Antibody Fv variants against a bacterial VOC domain-containing protein

The target, a bacterial VOC domain-containing protein: MTPHLRIARPVTNLAQSKEMYCLGLGLKELGEFSEHDGFSGVMLGLEDASWHLEFTVCHRHPVEPAATADDLLVLYYPDKNQWQKTCQQMLDAGFLTINSFNPYWDVAGRTFIDNDGYRIVLQNRAWPPA

The starting Fv: VH: EVQLVQSGAEVKKPGSSVKVSCKASGGTSKPYRVSWVRQAPGQGLEWMGVILEFIGVANYAQKFQGRVTITADESTSTAYMELSSLRSEDTAVYYCARRETLIPGEDSWGQGTLVTVSS VL: NFMLTQPHSVSESPGKTVTISCTRSSGDDELANVQWYQQRPGSAPTTVIYEDDKRPSGVPDRFSGSIDSSSNSASLTISGLKTEDEADYYCQSYDLDANEEVFGGGTKLTVL

Here is the predicted structure of the unmutated complex.
């Protein structure tokens, strides 16, 4: 019994965030909705993953993204070539790198920040550890 | 379109500080980023750091850590770079480069500010 | 940390084609996400290529960029050279380990 994970986040620009995450992480649009009870959103994921992201905007009361420097989405890429290629895709998609708040994440990974200040770590390690 | 005007040339003594301004007209209220790059006389370009104004985060080249501070004032559309503990090798033209959107090819550059450090 | 090596100078005649190389020093990572800047004497740099091979609006298509992964190098190619192309050219990439931008040393292009 394995639940499916959704990570839901408010964004300031739905189309921009969709483009960044599709290009950067190679995610696909799984679905979208427009102005449903005052909200619009898009779901982004991978065909075989047990998780996906949902980005939303609230049209009447826009929610400002407010993640702290230590709120992270972490993705593990054990293969060095895939990790390097994905890091490059993140840069091409407009993500920027920063030094991690917790320096642990700089040992085998890189922390990327999006247009709303959300942080994504690409970790060049297996999970669980070998 | 977006035009950047930097503050005027400065002559400084070793050990002092300089603060260069970069004022934008015609751009967005919060650019995606503002970068600072310097060029010593007859030398190449050297990256100093960046501010991501939309989230207020700055990142600096290791060479300048502890001596450089990059800030921005949204109300005046002005970015600042302050370099402290000046040495003669800090003599250079300092450029700001401003990006309005996520597209890297759309940077606007200031005219440059000559900072001369001499005794 | 890595370095980007460019030839100090190149020259070619009007109407001809020149290629300026940008080679990443040895290391584990491949050269990618390369920008090219043009700087005319007394002026600020301007972008002529971004993300390896893309042109900003207003840059003529005689400017092109490419990556050669076998030599870990990038190239800026300028065809149909004009006298106004005489400038310094800088490549730039990103150092993921140092979390900073790296410029090449620059190449002076002379159009004779």
């Amino acid at each position: 019994m394995t639940p499916h994970l959704r990570i839901a986040r408010p964004v300031t620009n739905l189309a921009q965030s969709k483009e960044m995450y599709c290009l950067g992480l190679g995610l696909k649009e799984l679905g979208e909705f427009s102005e449903h009870d005052g909200f619009s959103g898009v779901m982004l994921g991978l065909e075989d993953a047990s998780w996906h992201l949902e980005f939303t905007v609230c049209h009447r009361h826009p929610v400002e993204p407010a993640a702290t420097a230590d709120d992270l989405l972490v993705l593990y890429y054990p293969d060095k070539n895939q990790w390097q290629k994905t890091c490059q895709q993140m840069l091409d998609a407009g993500f920027l790198t920063i030094n991690s708040f917790n320096p642990y994440w700089d040992v085998a990974g890189r922390t990327f920040i999006d247009n709303d200040g959300y942080r994504i770590v690409l970790q060049n390690r297996a999970w669980p550890p070998a | 379109e977006v035009q950047l005007v930097q503050s005027g040339a400065e002559v400084k003594k070793p050990g002092s500080s300089v603060k260069v301004s970069c004022k934008a007209s015609g751009g967005t209220s919060k650019p995606y980023r503002v970068s600072w790059v310097r060029q010593a006389p007859g030398q190449g370009l050297e990256w100093m750091g960046v501010i991501l104004e939309f989230i207020g985060v700055a990142n600096y080249a290791q060479k300048f850590q502890g001596r450089v501070t990059i800030t921005a004032d949204e109300s005046t559309s002005t970015a600042y770079m302050e370099l402290s503990s000046l040495r003669s090798e800090d003599t250079a033209v300092y450029y700001c480069a401003r990006r309005e959107t996520l597209i890297p090819g759309e940077d606007s550059w200031g005219q440059g500010t000559l900072v001369t450090v001499s005794s | 940390n890595f370095m980007l090596t460019q030839p100090h100078s190149v020259s070619e005649s009007p109407g001809k084609t020149v290629t300026i190389s940008c080679t990443r020093s040895s290391g584990d990572d491949e050269l990618a996400n390369v920008q090219w800047y043009q700087q005319r004497p007394g002026s600020a740099p301007t972008t002529v290529i971004y993300e390896d091979d893309k042109r900003p609006s207003g840059v003529p298509d005689r400017f092109s960029g490419s990556i050669d992964s076998s030599s870990n190098s990038a190239s800026l190619t300028i065809s149909g050279l004009k006298t106004e192309d005489e400038a310094d050219y800088y490549c730039q990439s990103y150092d993921l380990d140092a979390n900073e931008e790296v410029f090449g040393g620059g190449t002076k292009l002379t159009v004779l």

The site spans target helix residues from Q16 to L23 and from K80 to A93, the adjoining loop and strand from G94 to N99, and a stretch from R110 to G117. All structures and outcomes here are computed, and none is measured. Binder residues carry the prefix VH or VL, and all others are the target's. Numbering runs sequentially along each chain and follows no antibody scheme. Each variant is made from the template, the best design so far, and compared with it.

1. Q: Is VL L96E predicted to improve on the template? A: No, it is a large step backward. The leucine, in CDR-L3, rests against target C87 while its backbone hydrogen-bonds to R110. With glutamate, no reliable binding pose emerges. A likely reason is the cost of pushing a charge against a largely nonpolar surface.

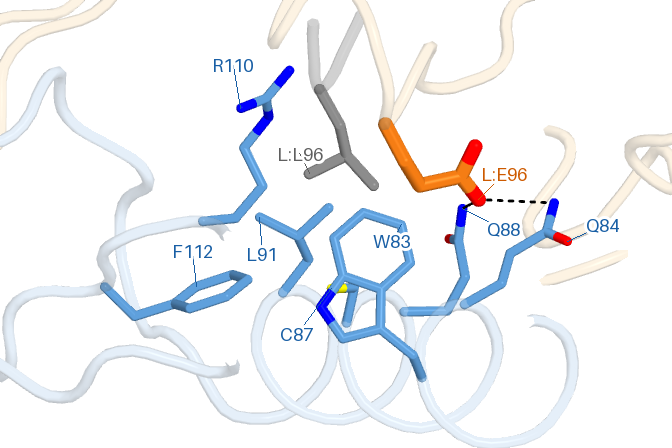
VL L96E near target C87, L91 and R110, with the old side chain gray, the new one orange and target residues blue. Only one of the repeated predictions is pictured each time, with dashes for its possible hydrogen bonds; the text goes by what most predictions agree on, which may be fewer bonds.

2. Q: Does VL N33R reduce affinity for the target? A: No, predicted affinity seems steady, and the template stays. The CDR-L1 asparagine lies against target Q88. Arginine keeps that contact, reaches L91 and forms a salt bridge with D92, while VH gains contacts with target F95 and I113. The cost of immobilising and desolvating a long, charged side chain may cancel these gains.

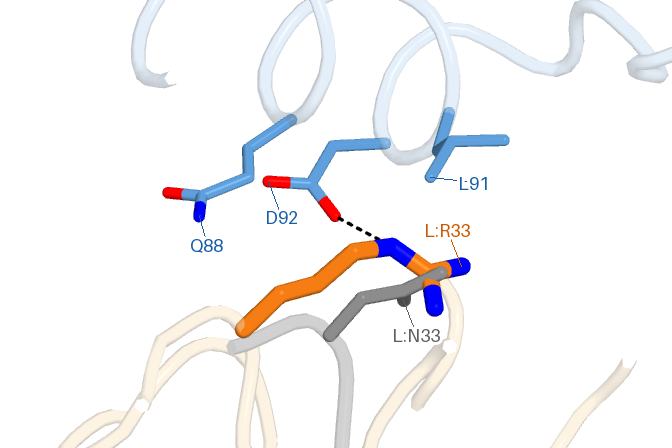
VL N33R with target Q88, L91 and D92.

3. Q: Is VH L52Y affinity-enhancing, affinity-reducing or affinity-neutral? A: Strongly affinity-reducing, by prediction. This CDR-H2 leucine makes a hydrophobic contact with target L96, and the tyrosine variant cannot be placed on the target with confidence. The space is probably too tight for a long, rigid ring with a polar tip.

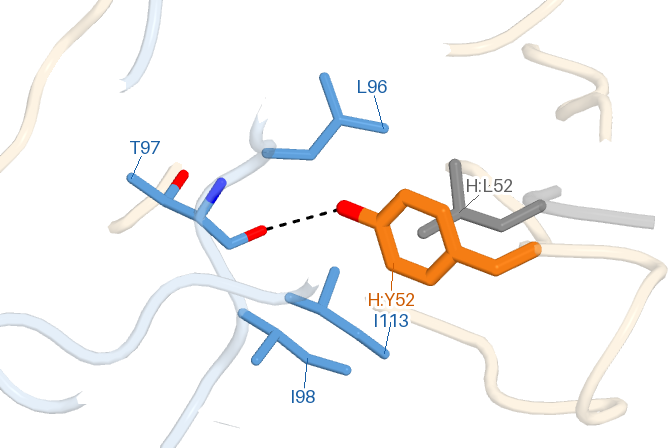
VH L52Y beside target L96, T97, I98 and I113.

4. Q: After the VL L96D mutation, does binding go down? A: Yes, predicted binding falls steeply. Leucine's contacts with target C87 and R110 give way to an uncertain pose. Two acids of different length fare alike, which suggests that the trouble lies in their charge or the loss of hydrophobic surface.

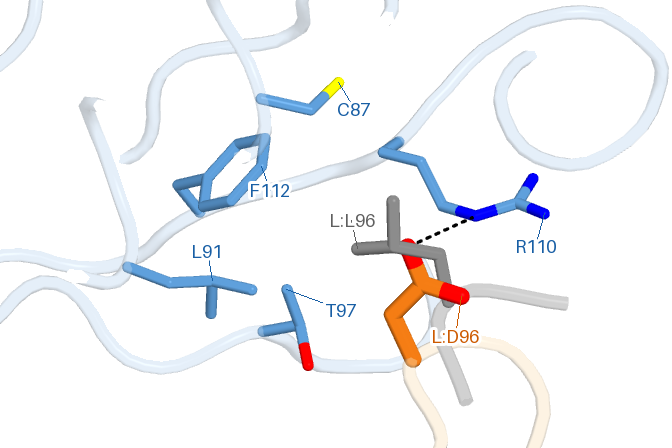
VL L96D near target C87, L91, R110 and F112.

5. Q: Is the combination of VH F54T, VH N59G, VL Y94Q and VL L96E predicted to be an improvement? A: No, it is a major setback. In the template, VH F54 meets target N115, VH N59 grazes T97, VL Y94 covers L91 and hydrogen-bonds to T97, and VL L96 touches C87. The variant has no dependable pose. VL L96E has that effect alone, so the other mutations cannot be judged here.

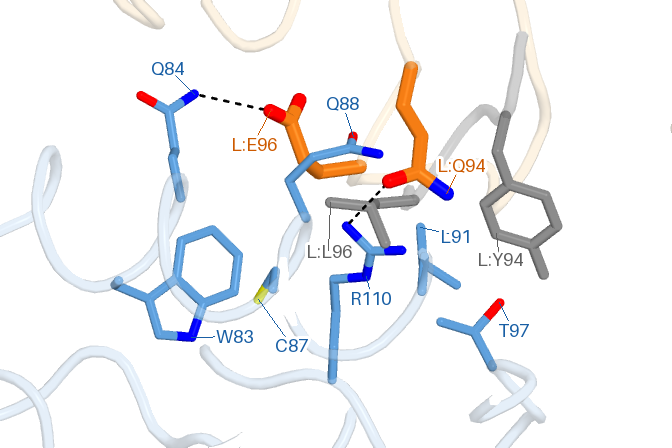
VL L96E and VL Y94Q with target C87, L91, T97 and R110.

6. Q: Does VL N33T lower affinity? A: No, predicted affinity rises, and this variant becomes the template. Asparagine only leans on target Q88, whereas threonine also hydrogen-bonds to it through both backbone and side chain. A short side chain with a hydroxyl appears well matched to the nearby glutamine amide.

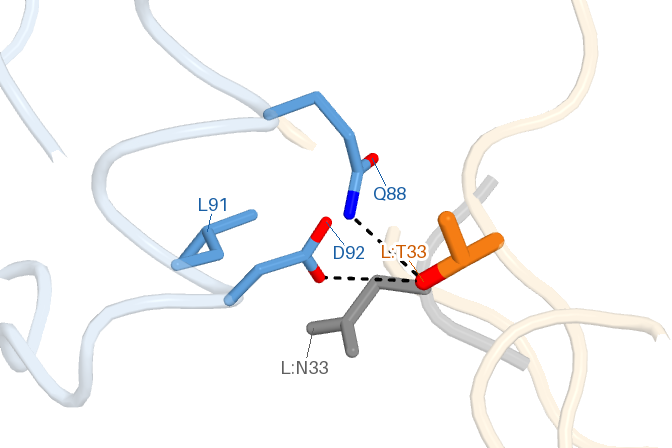
VL N33T beside target Q88, L91 and D92.

7. Q: How would you categorise VH P31L, VL T33M, VL L96F and VL D97T together? A: Affinity-reducing in the prediction, so none is kept. VH L31 loses proline's contacts with target Q16 and N115. VL M33 touches Q88 and L91 but lacks threonine's hydrogen bonds, and VL T97 gives up the salt bridge and backbone hydrogen bond to R110. VL F96 spreads beyond C87 to neighbours including L91 and F112. The added packing apparently fails to repay the losses, though no single mutation can be blamed.

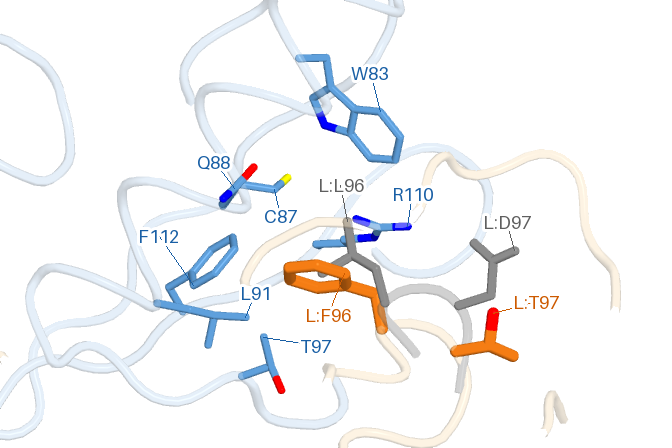
VL L96F and VL D97T near target W83, C87, R110 and F112.

8. Q: After VL Y94F, does binding drop? A: No, computed binding stays level, and tyrosine is retained. Phenylalanine still sits against target L91 and T97 but cannot hydrogen-bond to T97. The ring therefore seems to matter more than the hydroxyl at this CDR-L3 position.

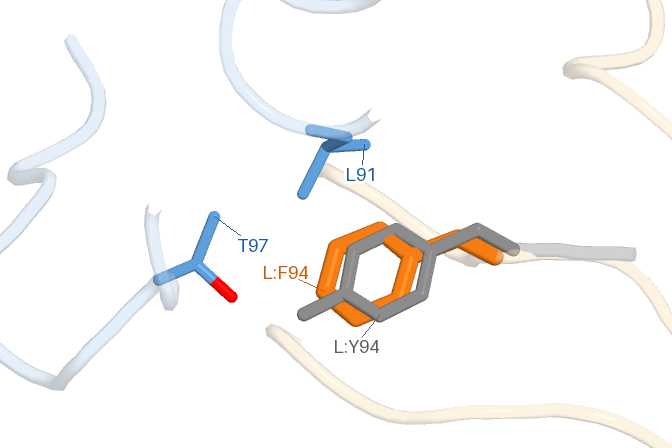
VL Y94F with target L91 and T97.

9. Q: Is VH F54S expected to improve on the template? A: Yes, it is a predicted improvement and is carried forward. In the current template, the CDR-H2 phenylalanine only brushes target T12 and N115. Serine hydrogen-bonds to the N115 backbone. A small polar group probably suits this loop better than a large ring with little to bury itself against.

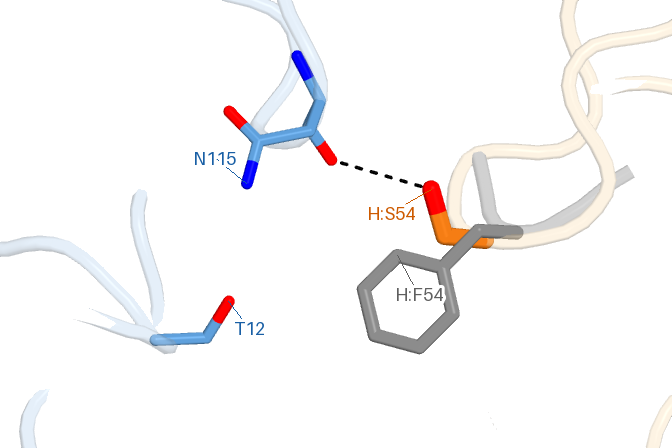
VH F54S with target T12 and N115.

10. Q: Does VH T101L weaken binding? A: No, modelled affinity is about the same, and the template is unchanged. The CDR-H3 threonine has no consistent target contact, while leucine reaches M20 and G94. Elsewhere VH P31 gains contact with Q16 and N115, but VH L52 and VH N59 leave target L96, and VL D29 loses its hydrogen bond to Q84. The gains and losses plausibly balance.

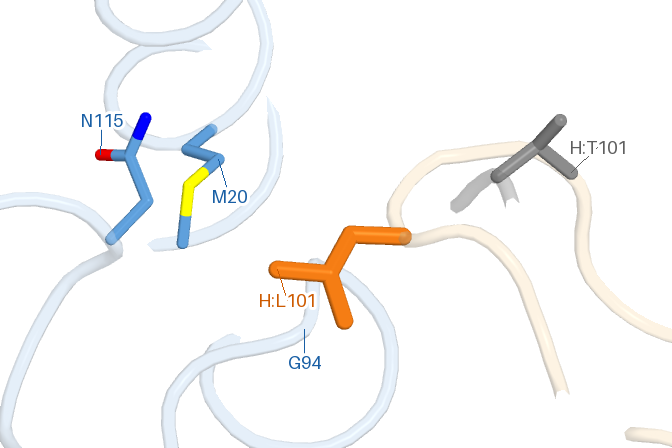
VH T101L near target M20, G94 and N115.

11. Q: Is VL T33S affinity-enhancing, affinity-reducing or affinity-neutral? A: Affinity-neutral, as computed, so threonine stays. Both residues touch target Q88 and hydrogen-bond to Q88 and D92, although serine lacks the backbone bond to Q88. This points to the shared hydroxyl as the useful feature, with threonine's methyl adding little.

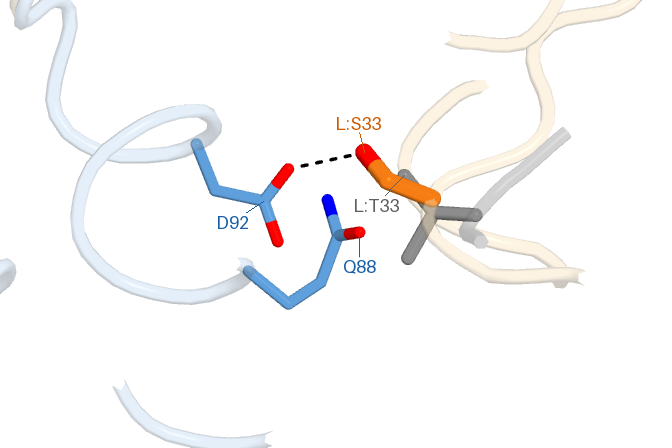
VL T33S with target Q88 and D92.

12. Q: With VH N59D in place, does binding go down? A: Yes, predicted binding drops sharply. Asparagine lies against target L96 and hydrogen-bonds to the T97 backbone, whereas aspartate scarcely reaches T97. Hydrogen bonds from VL to target Q84, D92 and N99 also disappear. The two side chains have nearly the same shape, so the likely cause is chemical: an amide can donate a hydrogen bond to a backbone carbonyl, and a carboxylate cannot.

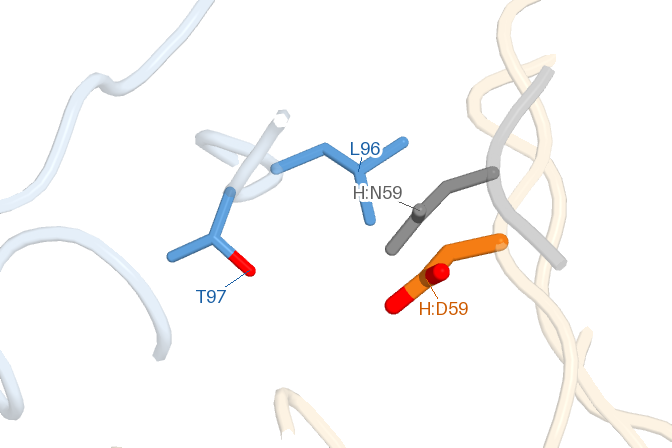
VH N59D beside target L96 and T97.

13. Q: Is VL E51Y predicted to be better than the template? A: No, it is roughly equal and is not adopted. The CDR-L2 glutamate touches target D92, bringing like charges together. Tyrosine keeps the contact, removes the repulsion and hydrogen-bonds to the D92 backbone, while VH N59 slips off target L96. The local change looks favorable, and the contacts do not clearly explain the level result.

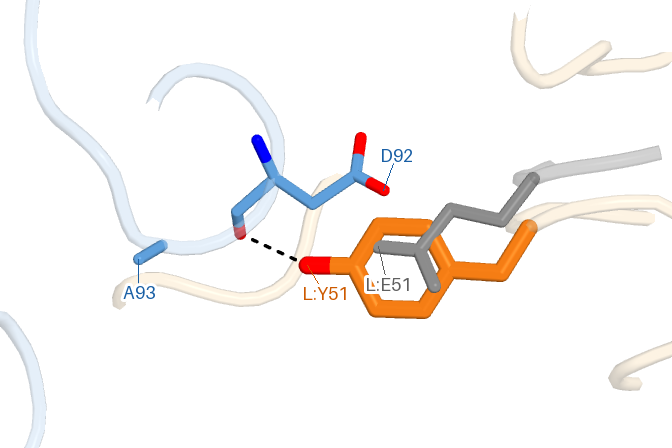
VL E51Y with target D92 and A93.

14. Q: Do VH R33M, VH T101L, VH L102T and VL N99K together reduce affinity? A: No, predicted affinity increases, and all four enter the template. VH R33 only skims target G94 and F95, whereas methionine settles against G94 and L96. VH L101 gains contact with M20. VH T102 keeps leucine's contacts with E19 and M20, adds L23 and hydrogen-bonds to E19. VL K99 still bonds to target N99 and touches I98, but loses the bond to T97 and comes near the like-charged R110. Better packing by VH may outweigh that repulsion. No mutation can take the credit alone, and VH T101L by itself is neutral in variant 10.

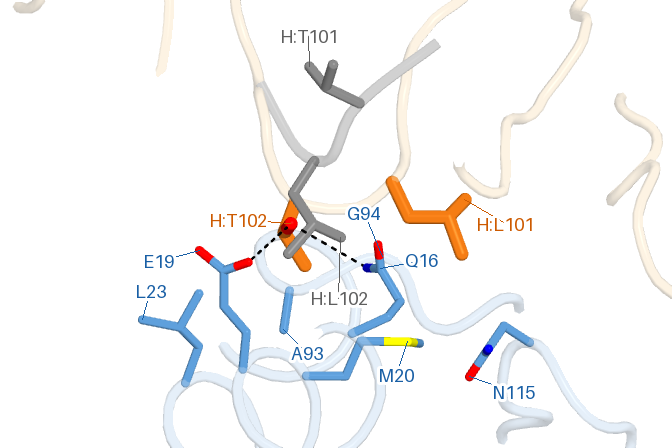
VH L102T and VH T101L near target E19, M20, L23 and G94.

15. Q: How would you categorise VH M33L? A: Affinity-neutral by prediction, so methionine remains. It lies against target G94 and L96, while the shorter, branched leucine hardly reaches G94, and VH P31 loses contact with N115. Since these losses cost little, close packing at this CDR-H1 position is probably not essential.

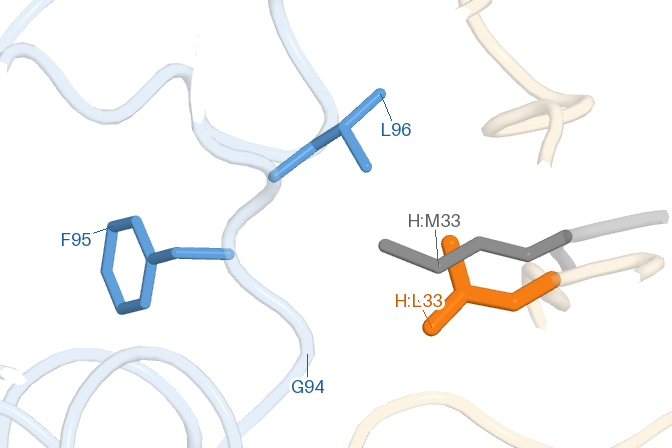
VH M33L beside target G94, F95 and L96.

16. Q: After VH E106Y, does binding go down? A: No, predicted binding goes up instead, and the mutation is kept. Neither residue holds a contact with the target, so the effect appears indirect. VH R99 gains a hydrogen bond to the L91 backbone, and VH P104 and VL T33 close against D92. Meanwhile VL E51 leaves D92, and VL Y94 loses its packing against T97. Tyrosine may reshape CDR-H3, or removing a negative charge may ease the approach to D92. Relief of the VL E51 repulsion is unlikely to be the whole reason, given variant 13.

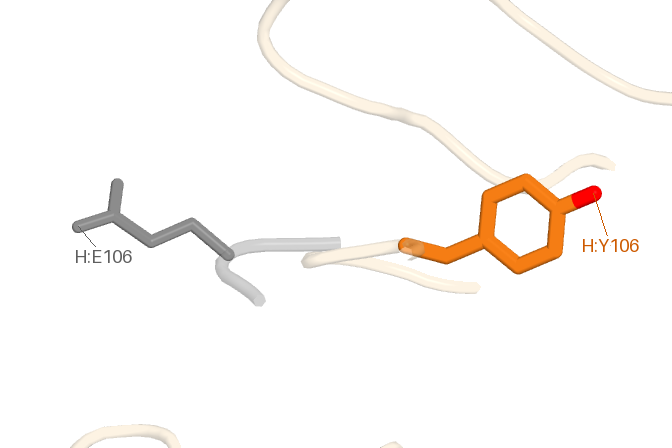
VH E106Y, with the old binder laid onto the new pose and no target residue near enough to draw.

Variant 16 is the best design overall and is predicted to bind far better than the start. It carries VH R33M, VH F54S, VH T101L, VH L102T, VH E106Y, VL N33T and VL N99K.

Its sequence: VH: EVQLVQSGAEVKKPGSSVKVSCKASGGTSKPYMVSWVRQAPGQGLEWMGVILESIGVANYAQKFQGRVTITADESTSTAYMELSSLRSEDTAVYYCARRELTIPGYDSWGQGTLVTVSS VL: NFMLTQPHSVSESPGKTVTISCTRSSGDDELATVQWYQQRPGSAPTTVIYEDDKRPSGVPDRFSGSIDSSSNSASLTISGLKTEDEADYYCQSYDLDAKEEVFGGGTKLTVL

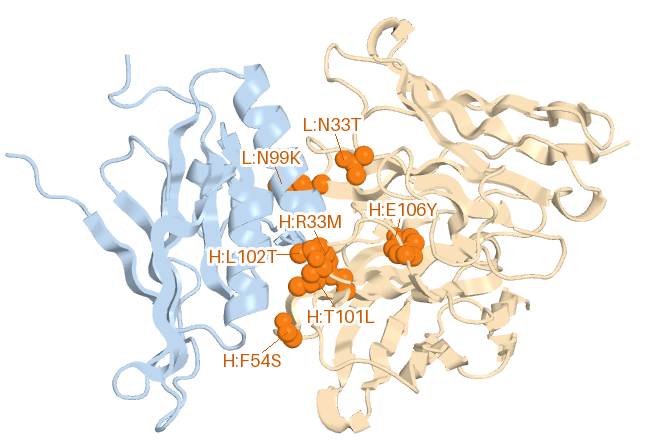
The whole final complex, with the target pale blue, the binder pale orange and side chains that differ from the start as orange spheres.

The predictions favor a binder that combines fitted hydrophobic contacts with short polar side chains. In VL, that means leucine at 96 against target W83, C87 and R110, an aromatic ring at 94 over target L91, and threonine or serine at 33 to bond with target Q88 and D92. VL D97 supplies a salt bridge to R110, though its value is not tested alone.

In VH, they favor leucine at 52, a neutral amide at 59 and serine at 54 for the target N115 backbone. VH M33, VH L101 and VH T102 cover target G94, M20 and E19, and are favored as a group with VL K99. Tyrosine is preferred to glutamate at VH 106, even without direct contact.

The predictions argue most strongly against acids at VL 96, aspartate at VH 59 and a bulky tyrosine at VH 52. They also give little reason to enlarge a side chain merely to add contacts, since VL N33R and VL E51Y both do so without a computed gain in affinity.